Student: The target is an Rrf2 family transcriptional regulator from Bacillales.

Target sequence: MSSGNRNNQIGPPRFAIAIHSLVWLAQSEKLLTSSVIASKVNSHATFLRRVMAQLAAEGIVETKEGRDGGYGLKVPAAQLTLADVYQAVRPECLVCMETSECGEVVKQLDTALEEIMNETEKETLRLLKGYTLADFMKKIDFTSFEKECLG

Starting minibinder: GYSLEEVIEYFISPFEELPPEDIERMARRALERDPELVRRFIEYSRRFERGEVKSEKETVRLARRLLRRYYLN

The two are predicted to dock like this:
């Protein structure tokens, strides 16, 4: 990747990719393959498939295996908050990945940081609850897409 | 076995906080030193992707092991 994901991402990379993918699913109203979605959101296929699996595990998307398979939106866009998506694709905490047999101070530092980060996340979720996917889609001009597809 | 390119692609999601060059280095070291751990990580990632398991806890546990051994080392 010539320009790392963080340089061009709004929020965590998974969240941005999830939102973009869900917009395409909501707009198409048909199942889309992982290959098609990955192309549209400019993402690695394996990264996208993991994001879609996280969304499916939370009941946000439906999946179908096989040649005719793909992904579709399972929850109406007007009922899906950005907070729901954020929680579904939240990355694992790297600090929480440490196992320490010693280092009482390190454990205290990790705990204190986790508490602060949890408070920050609560505020993020509170704000994101104010927007549905449908609200977000209103900021997008789909006229070119519909015109091209209707053609 | 898995190619390095495939391993790197599976490492992107759990290690998205790392620079791309560090992800590649970790993937190379892991594939060279412990291909069985890499295989298990990818296998569980695929099972989660396919809905065969509902939790990514095992995938995360294997990712933490990869991080400790081949990045934080």
């Amino acid at each position: 990747m010539s320009s790392g994901n963080r340089n061009n991402q709004i929020g965590p990379p998974r969240f941005a990719i999830a939102i973009h993918s869900l917009v395409w699913l909501a707009q198409s109203e048909k199942l889309l393959t992982s290959s098609v979605i990955a192309s549209k959101v400019n993402s690695h296929a394996t990264f996208l498939r993991r994001v879609m699996a996280q969304l499916a595990a939370e009941g946000i998307v439906e999946t179908k295996e096989g040649r005719d398979g793909g992904y579709g939106l399972k929850v109406p866009a007007a009922q899906l908050t950005l907070a729901d998506v954020y929680q579904a694709v939240r990355p694992e905490c790297l600090v929480c990945m440490e196992t320490s047999e010693c280092g009482e101070v390190v454990k205290q530092l990790d705990t204190a940081l986790e508490e602060i980060m949890n408070e920050t996340e609560k505020e993020t979720l509170r704000l994101l609850k104010g927007y549905t996917l449908a609200d977000f889609m209103k900021k997008i001009d789909f006229t070119s897409f519909e015109k091209e597809c209707l053609g | 076995g898995y190619s390095l390119e495939e391993v790197i692609e599976y490492f992107i999601s759990p290690f998205e906080e790392l620079p791309p060059e560090d992800i590649e280095r970790m993937a190379r070291r892991a594939l060279e030193r412990d291909p069985e751990l890499v295989r298990r990580f990818i296998e569980y990632s695929r099972r989660f992707e396919r809905g065969e398991v509902k939790s990514e806890k095992e995938t995360v546990r294997l990712a933490r092991r990869l991080l400790r051994r081949y990045y934080l080392n």

Tutor: All structures and binding effects here are model predictions, so experiments might show something different.

Student: What does L18E/F48M do to the binder?

Tutor: Predicted binding is reduced. Loop residue Leu18 becomes acidic, and Phe48 in helix 3 loses its ring. Neither this variant nor the start has a reliable placement on the target, so contacts cannot explain the drop. The start remains the baseline.

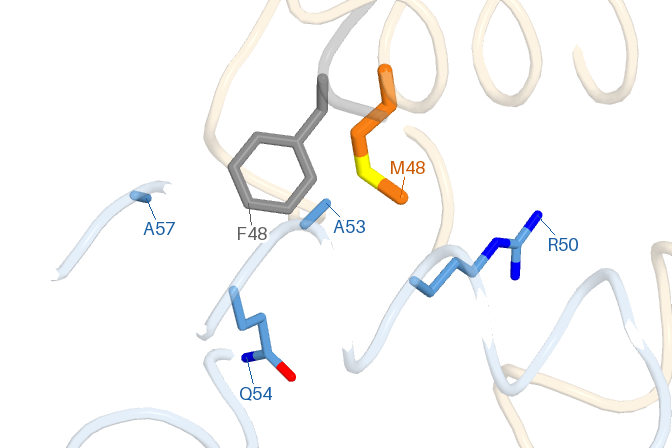
F48M near target Arg50, Ala53, Gln54 and Ala57, with the old side chain gray, the new one orange and target residues blue. In every panel, a dashed line is a polar contact in that particular model; the discussion ignores those that don't recur across predictions.

Student: And I12L/L18N?

Tutor: The calculation disfavors it. Ile12 in helix 1 becomes its isomer and Leu18 turns polar, but with the pose still uncertain, neither can be blamed. The baseline stays.

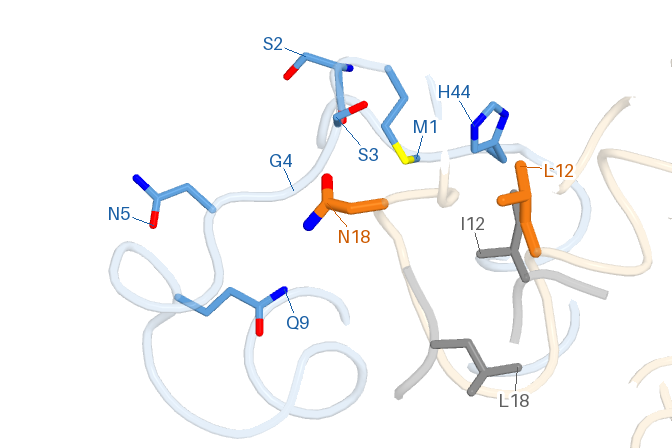
I12L/L18N with target residues including Met1, Asn5, Gln9 and His44.

Student: How about F48Y/E56K?

Tutor: This pair is expected to hurt and is set aside. It adds a hydroxyl to Phe48 and reverses the charge of Glu56 in helix 4, with no trustworthy contacts to interpret.

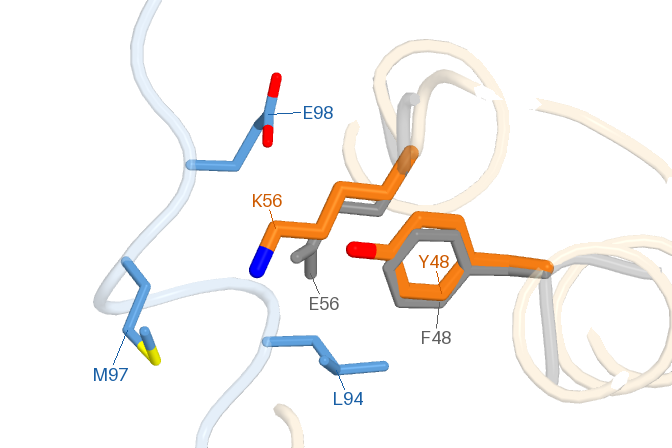
F48Y/E56K near target Leu94, Met97 and Glu98, with the old binder laid onto the new pose.

Student: What about P20D?

Tutor: Predicted binding is essentially unchanged. Replacing the rigid proline in helix 2 with an acid leaves the placement unresolved, and the mutation is not kept.

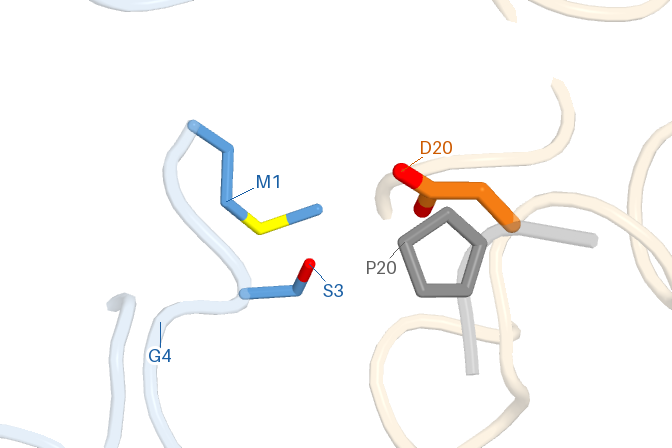
P20D near target Met1, Ser3 and Gly4.

Student: What happens with E17D/V60E?

Tutor: It is computed to be unfavorable. A loop acid gets shorter and a hydrophobic residue in helix 4 becomes charged. No dependable pose shows which matters, and the start stands.

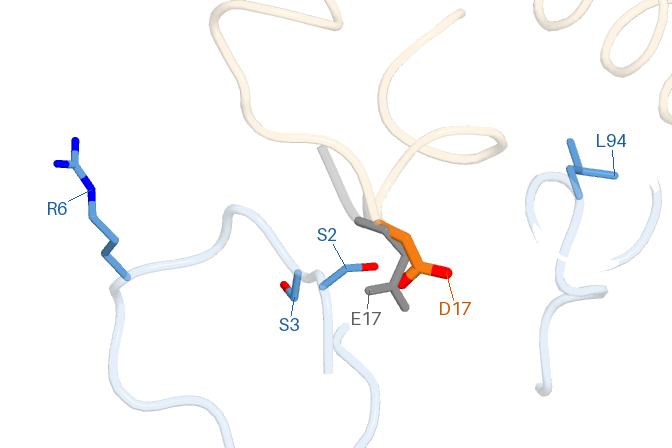
E17D near target Ser2, Ser3, Arg6 and Leu94.

Student: And L18I?

Tutor: It makes no real difference to predicted binding. The loop residue stays hydrophobic, the docking stays uncertain, and Leu18 is retained.

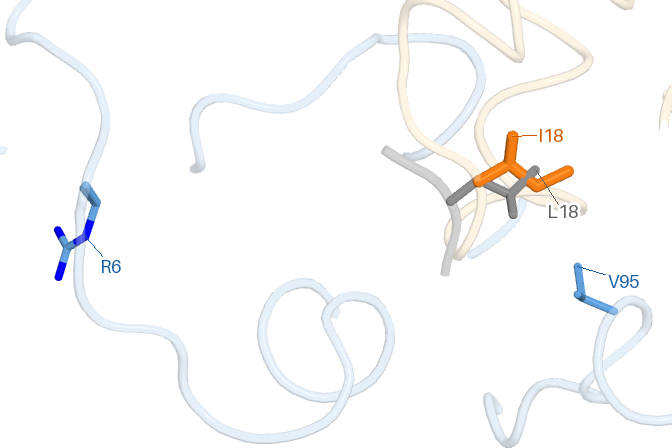
L18I near target Arg6 and Val95.

Student: What does T59I do?

Tutor: Predicted binding is improved, and a credible pose emerges. Ile59 in helix 4 rests against target Arg50. Arginine has a hydrocarbon stem beneath its charged tip, which plausibly suits isoleucine better than the smaller, polar threonine. This becomes the baseline.

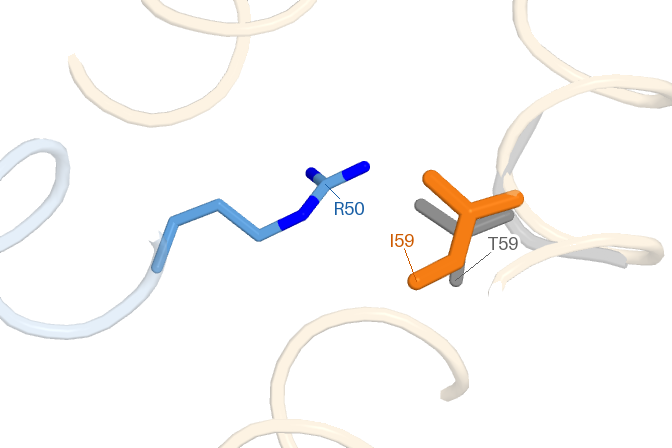
T59I beside target Arg50.

Student: How does Y10R compare with that?

Tutor: It is strongly disfavored by the calculation. Tyr10 in helix 1 lies against target Thr46, and with arginine there the pose becomes unreliable. Losing the ring and adding positive charge near an arginine-rich surface could both contribute. Tyr10 stays.

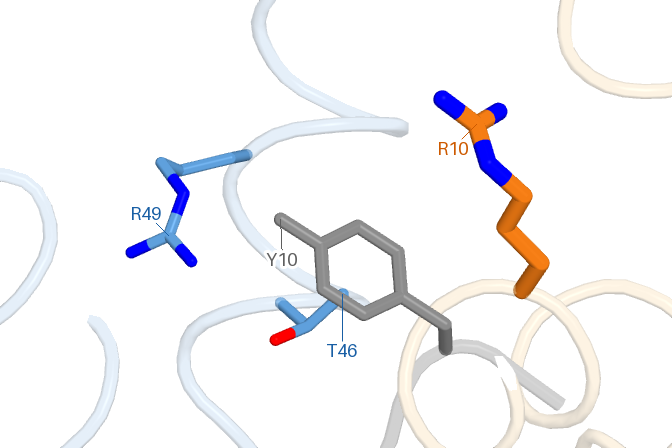
Y10R near target Thr46 and Arg49.

Student: And E49Q?

Tutor: Predicted binding is reduced. Glu49 in helix 3 touches target Arg49 and forms a salt bridge with it. Glutamine has a similar shape but no charge, and the variant has no settled placement, suggesting that the ion pair helps position the binder. Glu49 is kept.

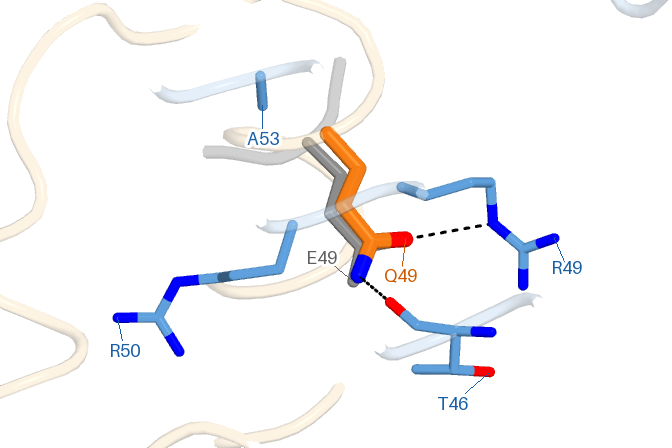
E49Q near target Thr46, Arg49, Arg50 and Ala53.

Student: What about S13E/E49W?

Tutor: The pair is expected to hurt badly. In the baseline, Ser13 in helix 1 hydrogen-bonds to target Arg14 and contacts Phe47 and Arg50. The variant puts a charge there, removes the acid that pairs with target Arg49, and loses its defined pose. Either mutation could be responsible, and neither is kept.

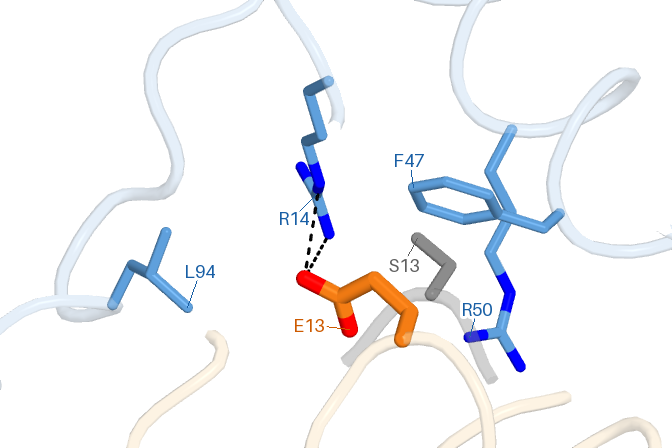
S13E near target Arg14, Phe47, Arg50 and Leu94.

Student: And E9L/S13Y?

Tutor: Predicted binding is greatly improved. In helix 1, Leu9 trades glutamate's hydrogen bond to target Thr46 for packing against His44 and Thr46. Tyr13 keeps serine's hydrogen bonds to target Arg14, fits against Arg14, Phe47, Arg50, Val51 and Gln54, and adds hydrogen bonds to Gln54 and the Val89 backbone. A large ring with a polar tip seems to fill space that serine leaves empty, though the two mutations share the credit.

Elsewhere, binder Glu16 gains a hydrogen bond to the target Arg14 backbone. The variant becomes the baseline even though binder Ile12 leaves target His44, and binder Glu56 stops packing on target Gln54 and nears the like-charged Glu92.

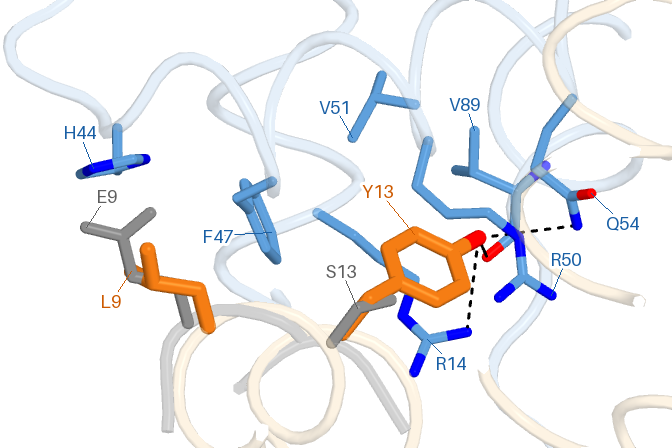
E9L/S13Y with target Arg14, His44, Phe47, Arg50, Val51, Gln54 and Val89.

Student: What comes of Y10R/E16D?

Tutor: It is computed to be highly unfavorable. Arg10 still touches target Thr46 but sits close to Arg49, where repulsion would fit the earlier Y10R result. In the loop, Asp16 keeps glutamate's salt bridge and backbone hydrogen bond to target Arg14 and its contact with Pro13, but no longer packs along Arg14. The baseline holds.

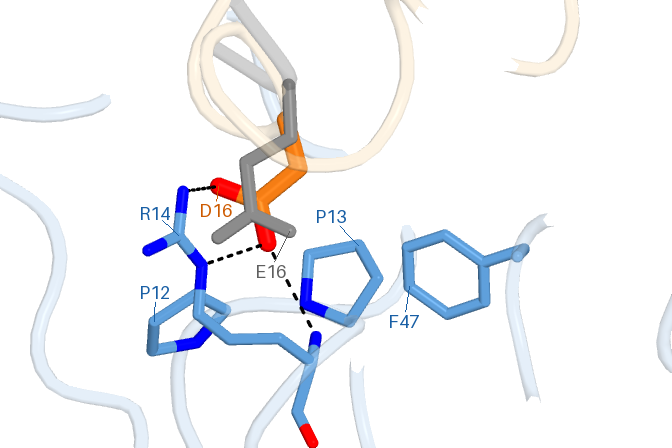
E16D near target Pro12, Pro13, Arg14 and Phe47.

Student: How about Y13K/F48Y?

Tutor: Predicted binding falls sharply, and the placement becomes doubtful. Lysine removes the Tyr13 ring and brings positive charge to a site between target Arg14 and Arg50. Phe48 lies on target Arg50, Ala53, Gln54 and Ala57, where an added hydroxyl may fit poorly. Their effects cannot be separated, and both are dropped.

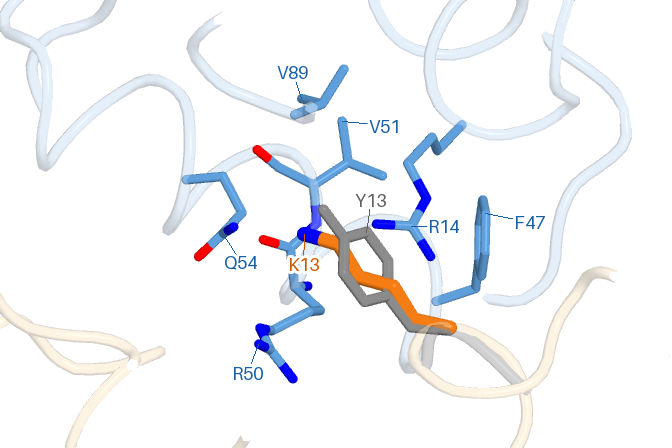
Y13K near target Arg14, Phe47, Arg50, Val51, Gln54 and Val89, with the variant laid onto the earlier design's pose.

Student: And E16D/E49D?

Tutor: The calculation disfavors it heavily. Asp16 again loses packing on target Arg14, while Asp49 switches its salt bridge from target Arg49 to Arg50. Binder Ser45 gains a hydrogen bond to Arg50, but Glu56 loses its salt bridge there and Ile59 its contact. Phe48 also leaves target Ala57. Both charges are preserved, so reach seems to matter at one or both sites. The glutamates stay.

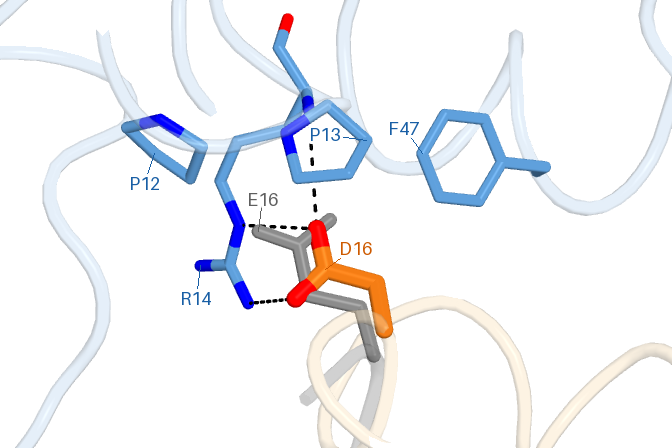
E16D with target Pro12, Pro13, Arg14 and Phe47.

Student: What does I12L/P20D do?

Tutor: It is favored by the calculation. Leu12 contacts target His44, whereas Ile12 touches Phe47. Asp20 forms a salt bridge with target Arg6, where proline has no consistent partner. P20D alone is neutral in the starting design, so the bridge may need an already well-seated binder, or Leu12 may supply the gain. Both enter the baseline.

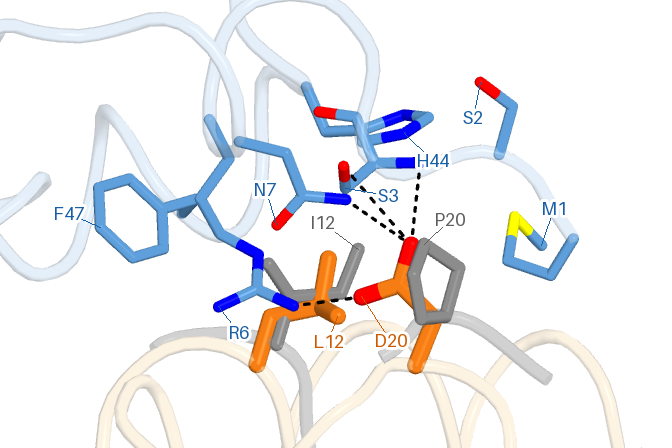
I12L/P20D with target residues including Arg6, His44 and Phe47.

Student: And E5K/F48M?

Tutor: Predicted binding is greatly reduced. Position 5 in helix 1 has no lasting target contact with either residue. Met48 only grazes target Arg50, Ala53 and Gln54, which the phenylalanine covers along with Ala57. Binder Glu49 picks up contact with Arg50, but Ile59 loses it and Tyr13 stops packing on Gln54. The missing ring is a plausible cause, although the charge reversal could act at a distance. Neither is kept.

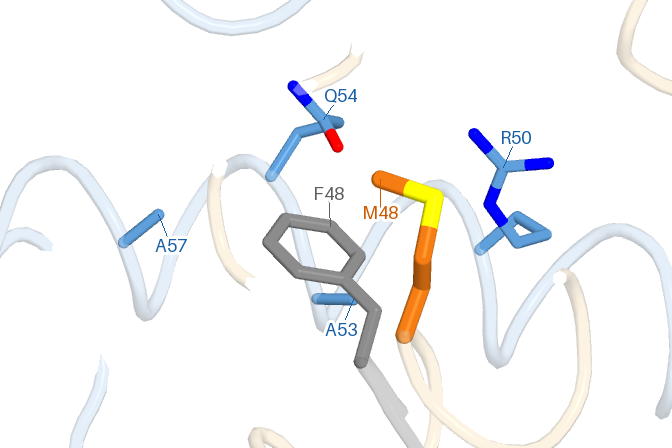
F48M against target Arg50, Ala53, Gln54 and Ala57.

Student: What about K54G/E56D?

Tutor: It is expected to hurt considerably. Loop position 54 only brushes target Ala57 either way, though glycine may loosen the loop. Glu56 forms a salt bridge with target Arg50 and a hydrogen bond with Gln54, and the shorter Asp56 makes neither.

Binder Leu9 and Tyr10 gain contacts with Arg50, and Tyr13 a hydrogen bond to Gln54. However, Tyr13, Phe48 and Ile59 lose their packing on target Val51, Ala57 and Arg50, respectively. The baseline is retained.

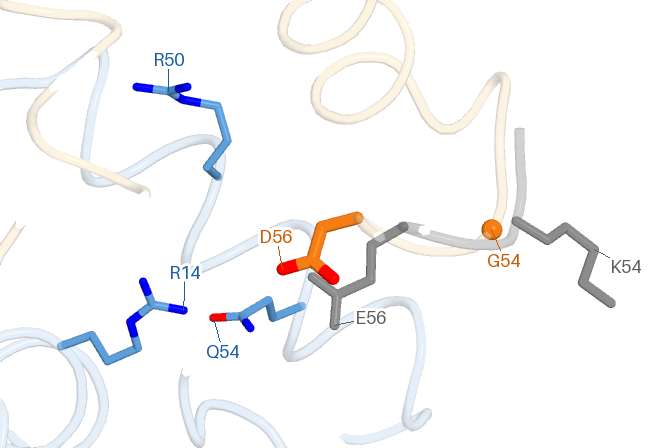
K54G/E56D with target Arg14, Arg50 and Gln54.

Student: How does L9T fare?

Tutor: It is computed to be unfavorable. Thr9 touches and hydrogen-bonds to target Thr46 but gives up leucine's contact with His44. Nonpolar coverage of both residues appears to be worth more than that bond, so Leu9 stays.

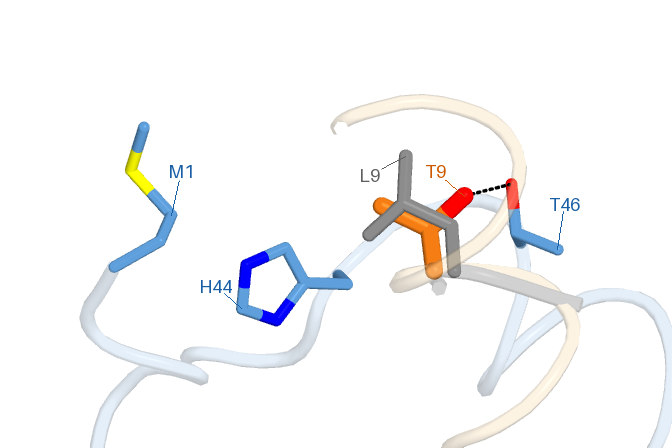
L9T near target Met1, His44 and Thr46.

Student: And R64A?

Tutor: Predicted binding is about unchanged. Arg64 in helix 4 loses its salt bridge to target Glu92, while Ala64 touches Leu94 and binder Arg68 pairs with target Glu98. The new contacts may offset the loss. The baseline keeps Arg64.

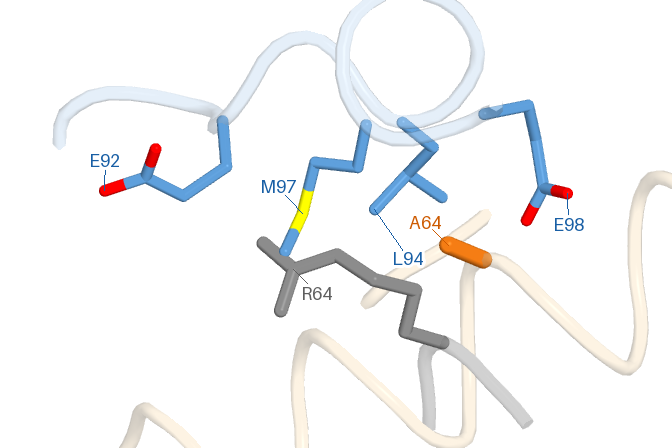
R64A near target Glu92, Leu94, Met97 and Glu98.

Student: Which design is best overall?

Tutor: The one carrying E9L/I12L/S13Y/P20D/T59I. Its predicted binding is greatly improved over the start, and its interface is modelled with confidence.

Final sequence: GYSLEEVILYFLYPFEELPDEDIERMARRALERDPELVRRFIEYSRRFERGEVKSEKEIVRLARRLLRRYYLN

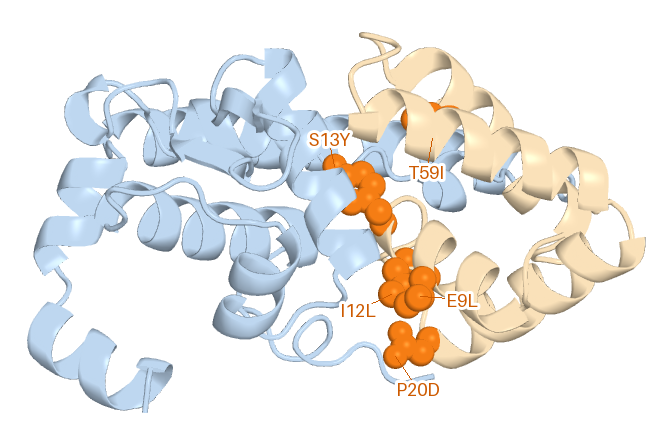
The final complex, with the target pale blue, the binder pale orange and side chains that differ from the start as orange spheres.

Student: So what does this target want from a binder?

Tutor: The predictions favor aromatic and hydrophobic packing flanked by acids. Binder Tyr13 fills the site formed by target Arg14, Phe47, Arg50, Val51 and Gln54, while Phe48 covers Arg50 through Ala57 along one helix face. Leu9, Tyr10 and Leu12 cover target His44 and Thr46, and Ile59 rests on Arg50. Binder Phe15, Leu18 and Leu67 also contact the hydrophobic Leu94 and Val95 patch, though their contribution is less clear.

The target's arginines pair with binder acids: Arg14 with Glu16, Arg49 with Glu49, Arg50 with Glu56, and Arg6 with Asp20. The predictions argue against arginine at binder position 10, threonine at 9 and a neutral amide at 49. With less certainty, since those mutations come in pairs, they also argue against shortening the three glutamates or replacing Tyr13 or Phe48.